Researcher: The target is an AMP-binding protein from Enterobacteriaceae.

Target sequence: HQQLRYTWAELAKAVDCCARGLLALGLQAGERVGIWSPNNAQWCITQFATAKIGVVLVNINPAYRLSELEYALKQSGCRWLICADAFKTSDYHAMLHELLPELESDAVGALQSHMLPELRGVISL

Starting minibinder: SNEPEYVKYDEDGNILIEAYYDEDGKLVARFYSPGSEDPVEVIADIDPEQAAEFERLVRAIIQ

Folding the sequences together gives this model.
């Protein structure tokens, strides 16, 4: 069961851990990361984590499908995409493999997408 | 408060994030996602240093 109410103390360690993880990916202040997820604790933790390290979080509408996602990522110039598994009837992982076939073969963090050349990788929540 | 002190909207004009001070003066932040009925709420701690860090981050998120 997901908890919908938290104190800051309950989240602070997870936020710090997430922020350290983002830095370990090589993200620097001012760089953009997309998040494609319905709201949950992890979405909220990501909001705080990116704010803590000065990374720009680009909120992608969880109802978006392939064409809207591609457009949003191109326009924002995201270096990484953080995604959930699904939203309602949308299977995010299936759509991502269609948009980014290179995910099947490229190393994590070394994605060389023809469609989205600025994108380095995708992280699952 | 019956009005949020801070509000951030999505591109369609829906509230993504709002923050307000409760009856005890503690900051409360609500995080919405499109298509989600229930926001995630985060409330400030009693510890002044933790409460100040929380408020700084909420302002940074909303800015």
């Amino acid at each position: 069961h997901q908890q919908l109410r938290y104190t800051w103390a309950e989240l602070a360690k997870a936020v710090d851990c997430c922020a350290r993880g983002l830095l370990a990916l090589g993200l620097q202040a001012g760089e953009r990361v997309g998040i494609w997820s319905p709201n949950n604790a992890q979405w909220c933790i990501t909001q705080f984590a990116t704010a803590k390290i000065g990374v720009v979080l680009v909120n992608i509408n969880p109802a978006y499908r392939l064409s809207e996602l591609e457009y949003a990522l191109k326009q924002s110039g995201c270096r990484w995409l953080i995604c959930a598994d699904a939203f309602k009837t949308s299977d995010y992982h299936a759509m991502l493999h269609e948009l980014l076939p290179e995910l099947e073969s490229d190393a994590v963090g070394a994605l060389q997408s023809h469609m989205l050349p600025e994108l380095r990788g995708v992280i699952s929540l | 408060s019956n009005e949020p002190e801070y509000v951030k909207y999505d591109e369609d004009g829906n509230i993504l994030i709002e923050a307000y001070y409760d009856e005890d003066g503690k900051l409360v932040a609500r995080f919405y996602s499109p298509g989600s009925e229930d926001p995630v709420e985060v409330i400030a701690d009693i510890d002044p240093e933790q409460a100040a860090e929380f408020e700084r981050l909420v302002r940074a998120i909303i800015q």

Modeller: All structures and binding outcomes here are computed, not measured.

Researcher: Take the starting binder as the reference. Would glutamine in place of its Pro34, arginine in place of Phe54 and glutamine in place of Ala60 improve it?

Modeller: No, the prediction is a large setback, with no reliable bound arrangement. In the reference, loop residue Pro34 rests on the target's Pro62, while in the helix Phe54 lies against target Trp8 and Phe48, and Ala60 grazes target Ala51. Putting a charge between those aromatic rings is plausibly costly, but the replacements cannot be judged separately.

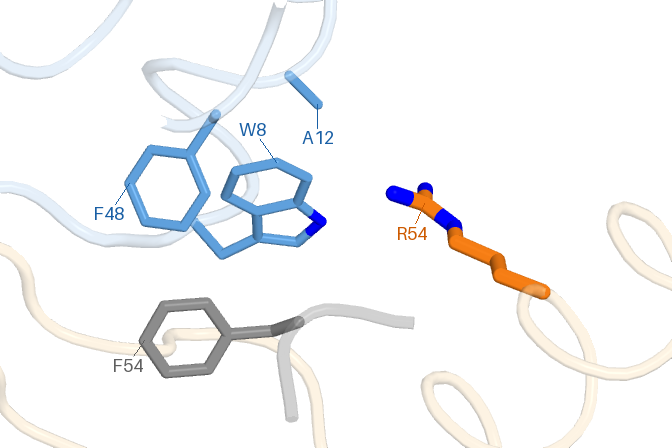
Arginine in place of Phe54, laid onto the reference pose near target Trp8, Ala12 and Phe48, with the old side chain gray, the new one orange and target residues blue. In every panel, a dashed line is a polar contact in that particular model; only those that persist from model to model count as bonds in the text.

Researcher: I'm curious whether leucine in place of the binder's Val58 holds the target more firmly.

Modeller: No, about as firmly in the prediction, so valine stays. From the helix, valine sits against target Phe48, which leucine only brushes. Binder Ile43 also shifts its contact from target Thr7 to Arg5. Close packing at position 58 seems dispensable.

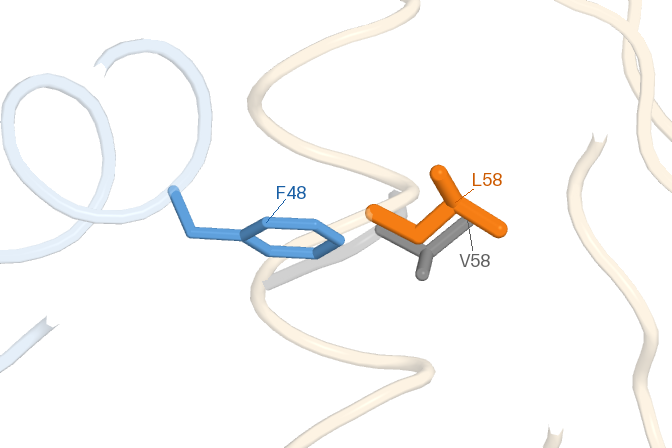
Leucine in place of Val58, beside target Phe48.

Researcher: Would glutamate in place of the binder's Leu16 disrupt binding?

Modeller: No, predicted binding looks undisturbed, and the reference stands. Leucine, on the second strand, lies against target Trp43 and Asn59. Glutamate gives up that packing but hydrogen-bonds to Asn59, which may compensate.

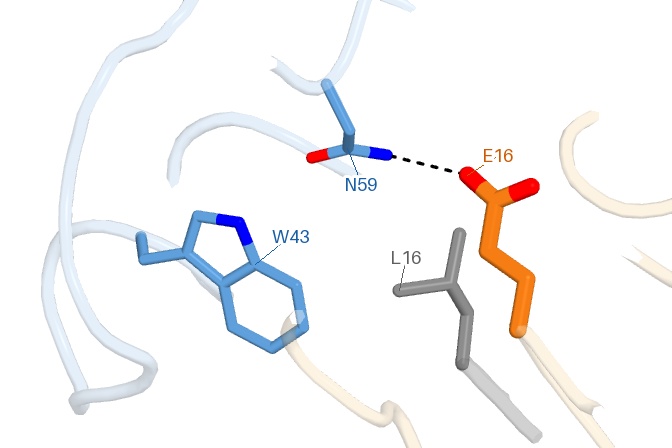
Glutamate in place of Leu16, with target Trp43 and Asn59.

Researcher: Should asparagine in place of the binder's Asp12 go into affinity maturation?

Modeller: It's optional, since predicted binding seems unaffected, and it isn't carried forward. Either loop residue only skims target Asn61, so the charge appears to matter little in this design.

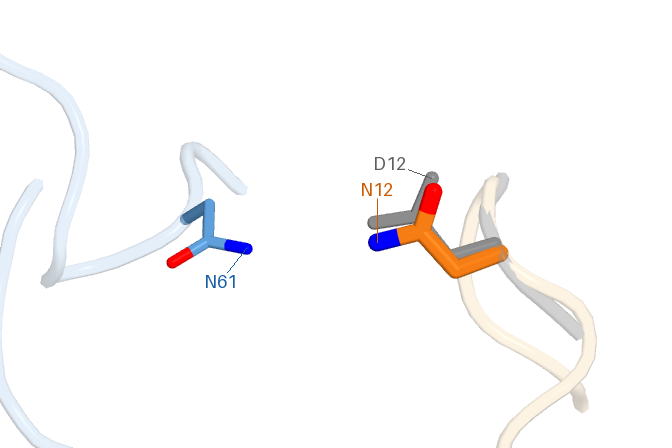
Asparagine in place of Asp12, near target Asn61.

Researcher: Which way does affinity move with valine in place of the binder's Ser33, tyrosine in place of Pro39 and isoleucine in place of Ala60?

Modeller: Upward, by prediction, and this mutant becomes the reference. Loop residue 33 loses its hydrogen bond to the backbone of target Asn39 but stays against that residue. Pro39, on the fourth strand, hardly reached target Leu4. Tyrosine, which has the backbone NH that proline lacks, pairs with the backbone of target Gln2 and Leu4, and also hydrogen-bonds to and rests on Gln3. Ile60 settles onto target Ala51, which alanine only grazed. Longer strand pairing and fuller helix packing could both help, though neither is isolated.

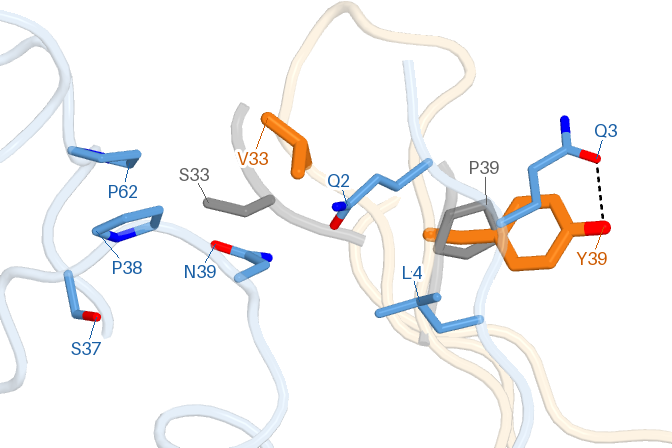
Tyrosine in place of Pro39 and valine in place of Ser33, with target Gln2, Gln3, Leu4 and Asn39.

Researcher: Would we gain by switching to a binder with arginine in place of Pro34, glutamine in place of Glu37 and phenylalanine in place of Glu41?

Modeller: No, that's a predicted setback, so the reference stays. Arg34 keeps the contact with target Pro62 and adds Asn61, while loop residue 37 loses only faint contacts. On the fourth strand, Glu41 paired with the backbone of target Leu4 and Tyr6 and formed a salt bridge with Arg5. Phenylalanine merely leans on Tyr6. The weakened strand pairing is a likely cost, although the other replacements may contribute.

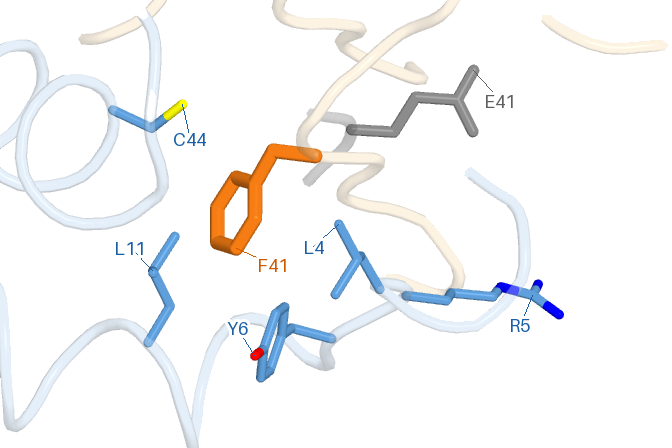
Phenylalanine in place of Glu41, with target Leu4, Arg5 and Tyr6.

Researcher: Is the target held more firmly with tyrosine in place of the binder's Phe31, histidine in place of Asp45 and valine in place of Phe54?

Modeller: No, far less firmly in the prediction, which finds no dependable pose. The reference is kept. Its Phe31, on the third strand, nestles against target Trp43, Cys44, Gln47 and Phe48. Loop residue Asp45 touches target Trp8 and hydrogen-bonds to the Ala9 backbone. Both mutants that have lost their pose replace Phe54, suggesting that its aromatic packing matters, though it never changes alone.

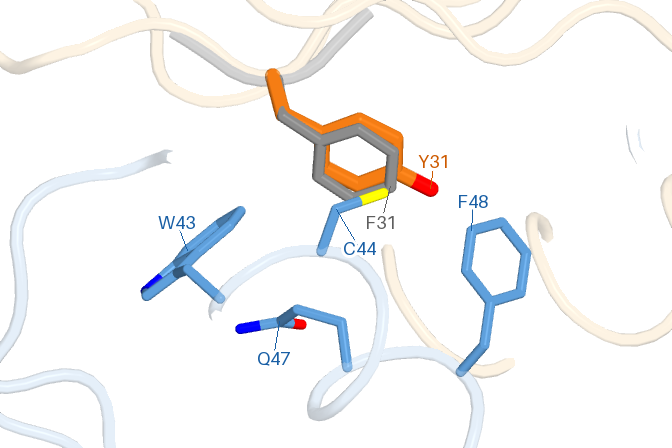
Tyrosine in place of Phe31, with target Trp43, Cys44, Gln47 and Phe48.

Researcher: Would arginine in place of the binder's Tyr32 disrupt binding?

Modeller: No, it enhances predicted binding, and this mutant is the new reference. Tyr32, on the third strand, made a backbone hydrogen bond to target Asn39, whereas arginine only brushes Asn40 and Trp43. Elsewhere, binder Gln50 gains packing against target Trp8, and binder Val42 loses target Phe48. These contacts don't readily explain the gain.

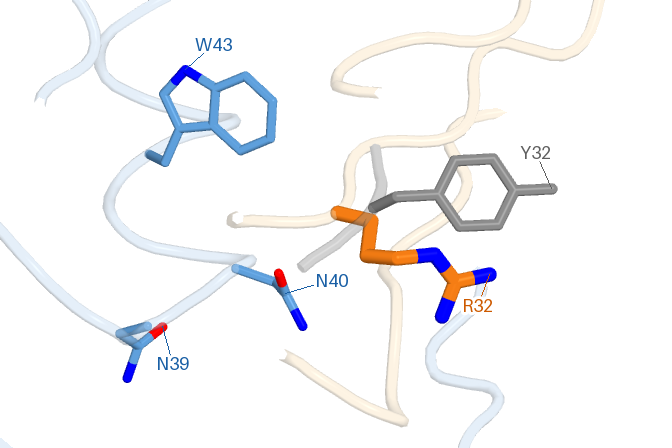
Arginine in place of Tyr32, near target Asn39, Asn40 and Trp43.

Researcher: Should aspartate in place of the binder's Glu23, serine in place of Glu41 and valine in place of Ile43 go into affinity maturation?

Modeller: They're optional, with predicted binding much the same, and the reference is unchanged. Loop residue 23 stays clear of the target. Ser41 loses the salt bridge to target Arg5, and Val43 loses contact with Thr7, but between them they preserve the backbone pairing with target Leu4, Tyr6 and Trp8. That pairing seems to count for more than the salt bridge.

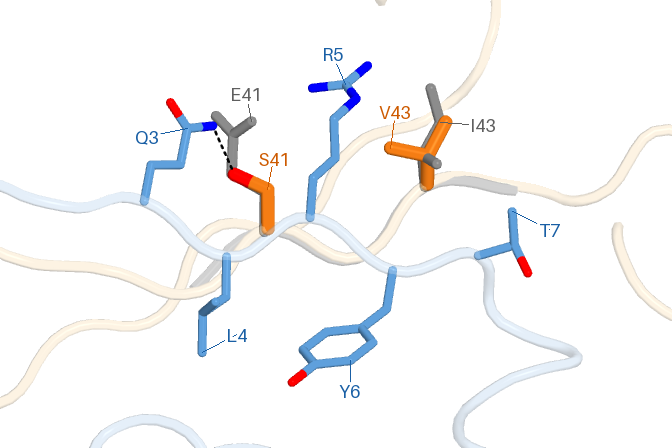
Valine in place of Ile43 and serine in place of Glu41, along target Leu4, Arg5, Tyr6 and Thr7.

Researcher: Where does affinity go with only valine in place of the binder's Ile43?

Modeller: Predicted affinity stays put, so isoleucine remains. Valine again lets go of target Thr7 while keeping Arg5 and the backbone bonds to Tyr6 and Trp8. Both side chains are beta-branched and suit a strand, which may explain the tolerance.

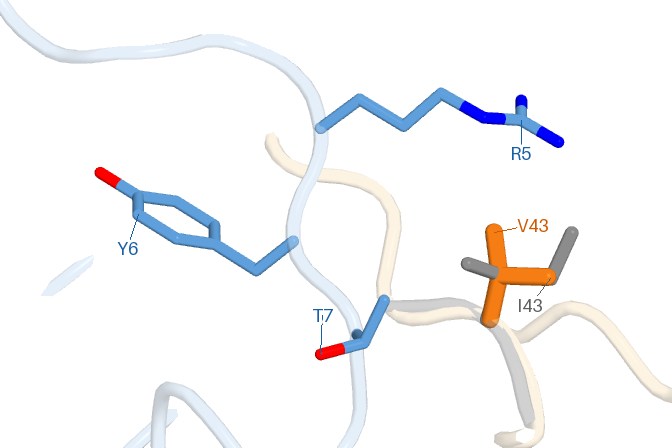
Valine in place of Ile43, with target Arg5, Tyr6 and Thr7.

Researcher: Would glutamate in place of the binder's Asp12, isoleucine in place of Val28 and histidine in place of Tyr39 improve on the reference?

Modeller: No, it's a predicted step back, and we leave it. In this reference, Asp12 hydrogen-bonds to target Tyr64. Glutamate keeps that bond and adds one to Asn61. Strand residue 28 skims target Arg5 either way. Tyr39 by now only grazes the target, whereas histidine rests on target Gln3 and pairs with the Leu4 backbone. With contacts gained, the reason for the decline is unclear.

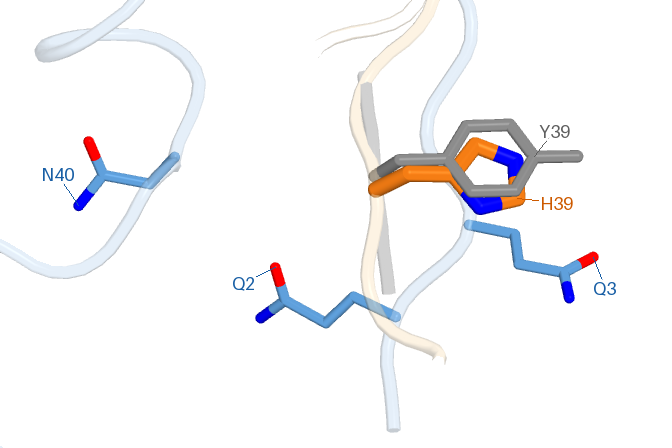
Histidine in place of Tyr39, near target Gln2, Gln3 and Asn40.

Researcher: I'd like to know whether alanine in place of the binder's Val33 tightens the hold.

Modeller: No, the modelled hold is weaker, so valine stays. In the current reference it tucks among target Pro38, Asn40, Trp43 and Pro62, with a backbone hydrogen bond to Asn40. Alanine touches only Asn39, and binder Ile17 loses target Trp43. A methyl group is probably too small to fill this partly nonpolar niche.

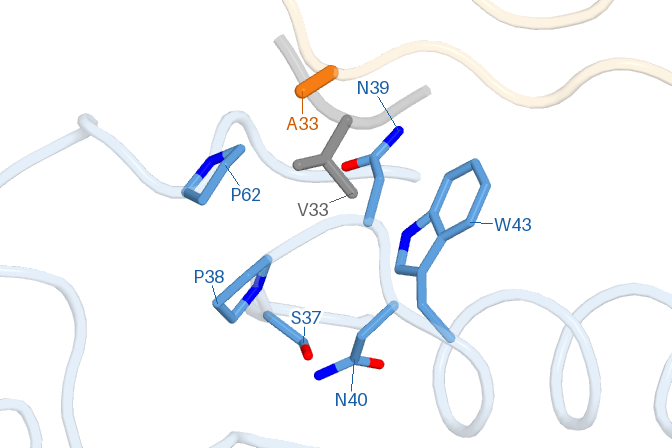
Alanine in place of Val33, among target Pro38, Asn39, Asn40, Trp43 and Pro62.

Researcher: Would phenylalanine in place of the binder's Asp12 disrupt binding?

Modeller: Yes, predicted binding suffers, and aspartate is kept. The ring lies against target Asn61 and Tyr64 but cannot make aspartate's hydrogen bond to Tyr64. Binder Glu11 picks up a bond to that tyrosine, while binder Leu16 loses target Trp43. Since asparagine was tolerated earlier and the glutamate mutant fared worse, this spot may prefer a short polar side chain.

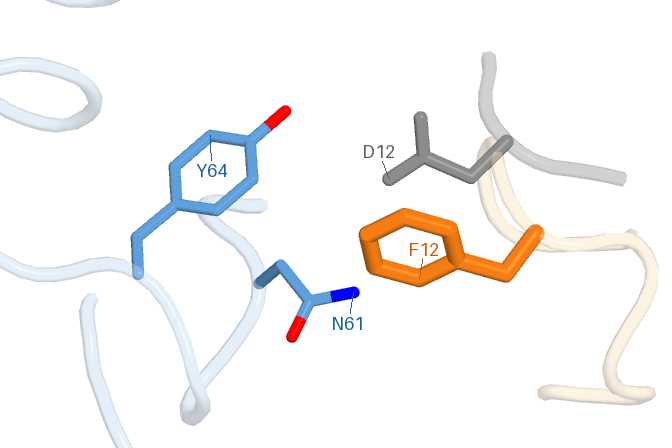
Phenylalanine in place of Asp12, with target Asn61 and Tyr64.

Researcher: Should lysine in place of the binder's Pro34 go into affinity maturation?

Modeller: No, it seems to undermine predicted binding. Lysine touches target Asn61 and Pro62 just as proline does, but binder Asp12, Gln50 and Ile61 lose contacts with target Tyr64, Trp8 and Ala51, respectively. Proline's rigidity may hold the loop in a shape that seats the whole binder. That would also fit the poorer mutants containing glutamine or arginine here.

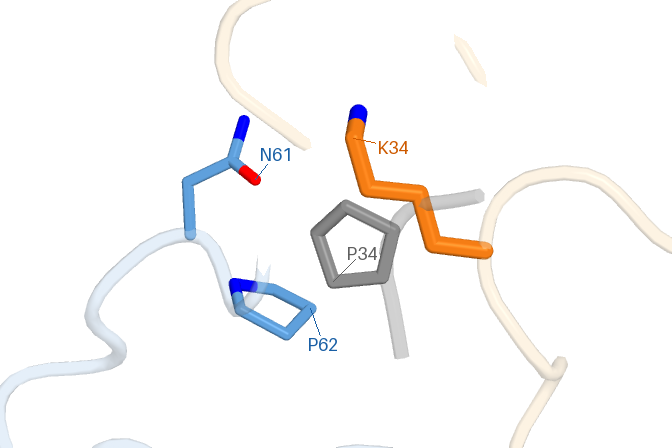
Lysine in place of Pro34, beside target Asn61 and Pro62.

Researcher: How does affinity respond to tryptophan in place of the binder's Glu11, tyrosine in place of Phe31 and histidine in place of Asp38?

Modeller: It's predicted to fall, so the reference stands. Loop residue 11 trades a glancing contact with target Tyr64 for one with Asn59. His38, also in a loop, keeps aspartate's contacts with target Gln2 and Asn40 and adds a hydrogen bond to the Gln2 backbone. Tyr31 retains target Trp43, Cys44 and Gln47 but loses Phe48. Its hydroxyl may fit poorly on this largely nonpolar surface, though it can't be blamed alone.

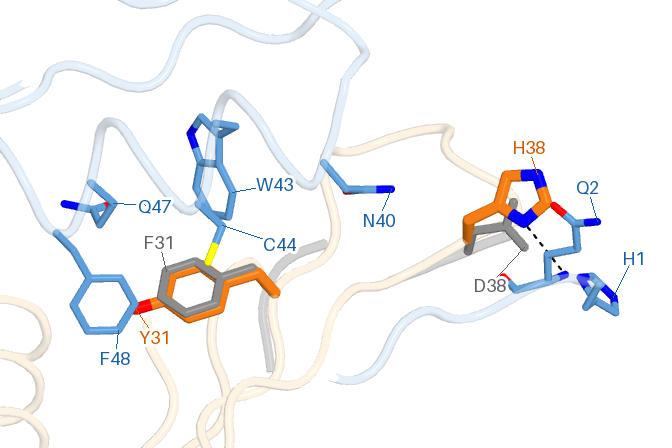
Tyrosine in place of Phe31 and histidine in place of Asp38, with target Gln2, Asn40, Trp43 and Phe48.

Researcher: Would alanine in place of the binder's Tyr6, valine in place of Ile43 and leucine in place of Ile62 make a better hit?

Modeller: No, the predicted change is lateral, and it isn't adopted. Neither position 6, on the first strand, nor 62, on the helix, engages the target steadily before or after. Val43 this time keeps target Thr7 and loses Arg5, with its backbone pairing again intact.

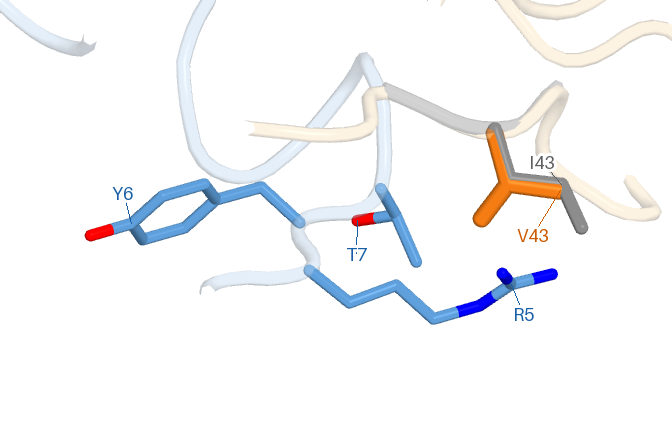
Valine in place of Ile43, alongside target Arg5, Tyr6 and Thr7.

Researcher: Is the target bound more firmly with tryptophan in place of the binder's Arg32, proline in place of Tyr39 and isoleucine in place of Gln50?

Modeller: No, about equally in the prediction, so the reference holds. Trp32 gains a backbone hydrogen bond to target Trp43, which binder Pro34 now touches, while binder Leu16, Ile17 and Phe31 lose it. Ile50, on the helix, exchanges glutamine's hydrogen bond and packing with target Trp8 for contact with Ala9. Gains and losses may cancel. Proline, like tyrosine, only skims the target, which cautions against crediting Tyr39 for the earlier gain.

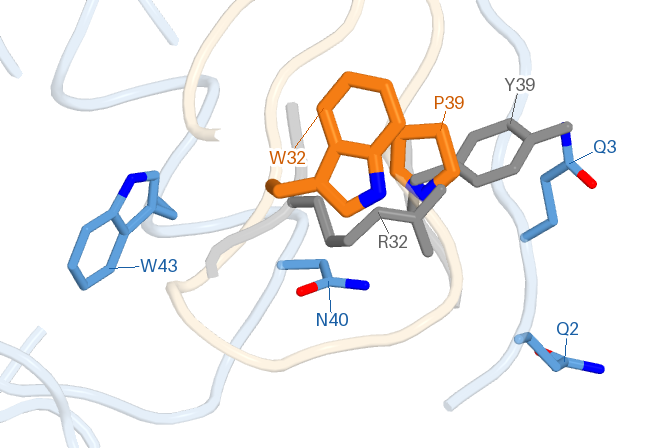
Proline in place of Tyr39 and tryptophan in place of Arg32, with target Gln2, Gln3, Asn40 and Trp43.

Researcher: Which design comes out best overall?

Modeller: The one carrying Arg32, Val33, Tyr39 and Ile60. It is predicted to bind better than the start, with a confidently modelled interface.

Its sequence: SNEPEYVKYDEDGNILIEAYYDEDGKLVARFRVPGSEDYVEVIADIDPEQAAEFERLVRIIIQ

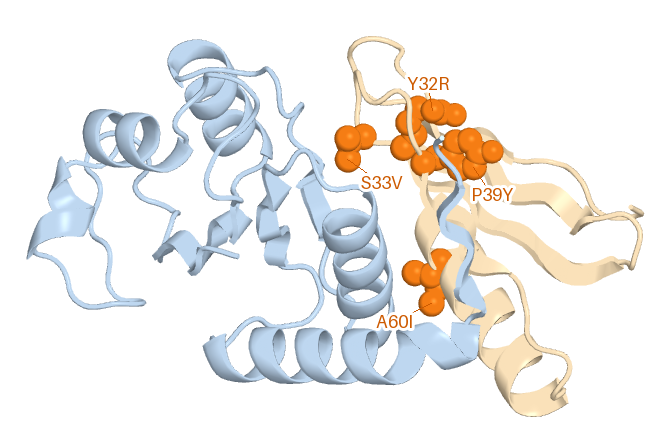
The whole final complex, with the target pale blue, the binder pale orange and side chains that differ from the start as orange spheres.

Researcher: What does this target want from a binder?

Modeller: The predictions favor a strand whose backbone, at binder positions 41 and 43, pairs with target Leu4, Tyr6 and Trp8. Glutamate or serine serves at 41, and isoleucine or valine at 43. They also favor nonpolar cover for target Trp8, Trp43, Phe48 and Ala51, supplied by binder Phe31, Phe54, Leu57, Ile60 and Ile61, although the evidence comes from contacts and combined replacements.

In the binder's loops, they favor valine's bulk at 33, rigid proline at 34 and a short polar residue at 12, facing target Tyr64. Arginine does better than tyrosine at 32, for unclear reasons, while positions 16 and 58 show some latitude.

They argue against shrinking Val33 to alanine, replacing Pro34 with a long flexible side chain or putting phenylalanine at 12. Less certainly, they warn against losing Phe54, adding a hydroxyl to Phe31 or breaking the strand pairing at 41.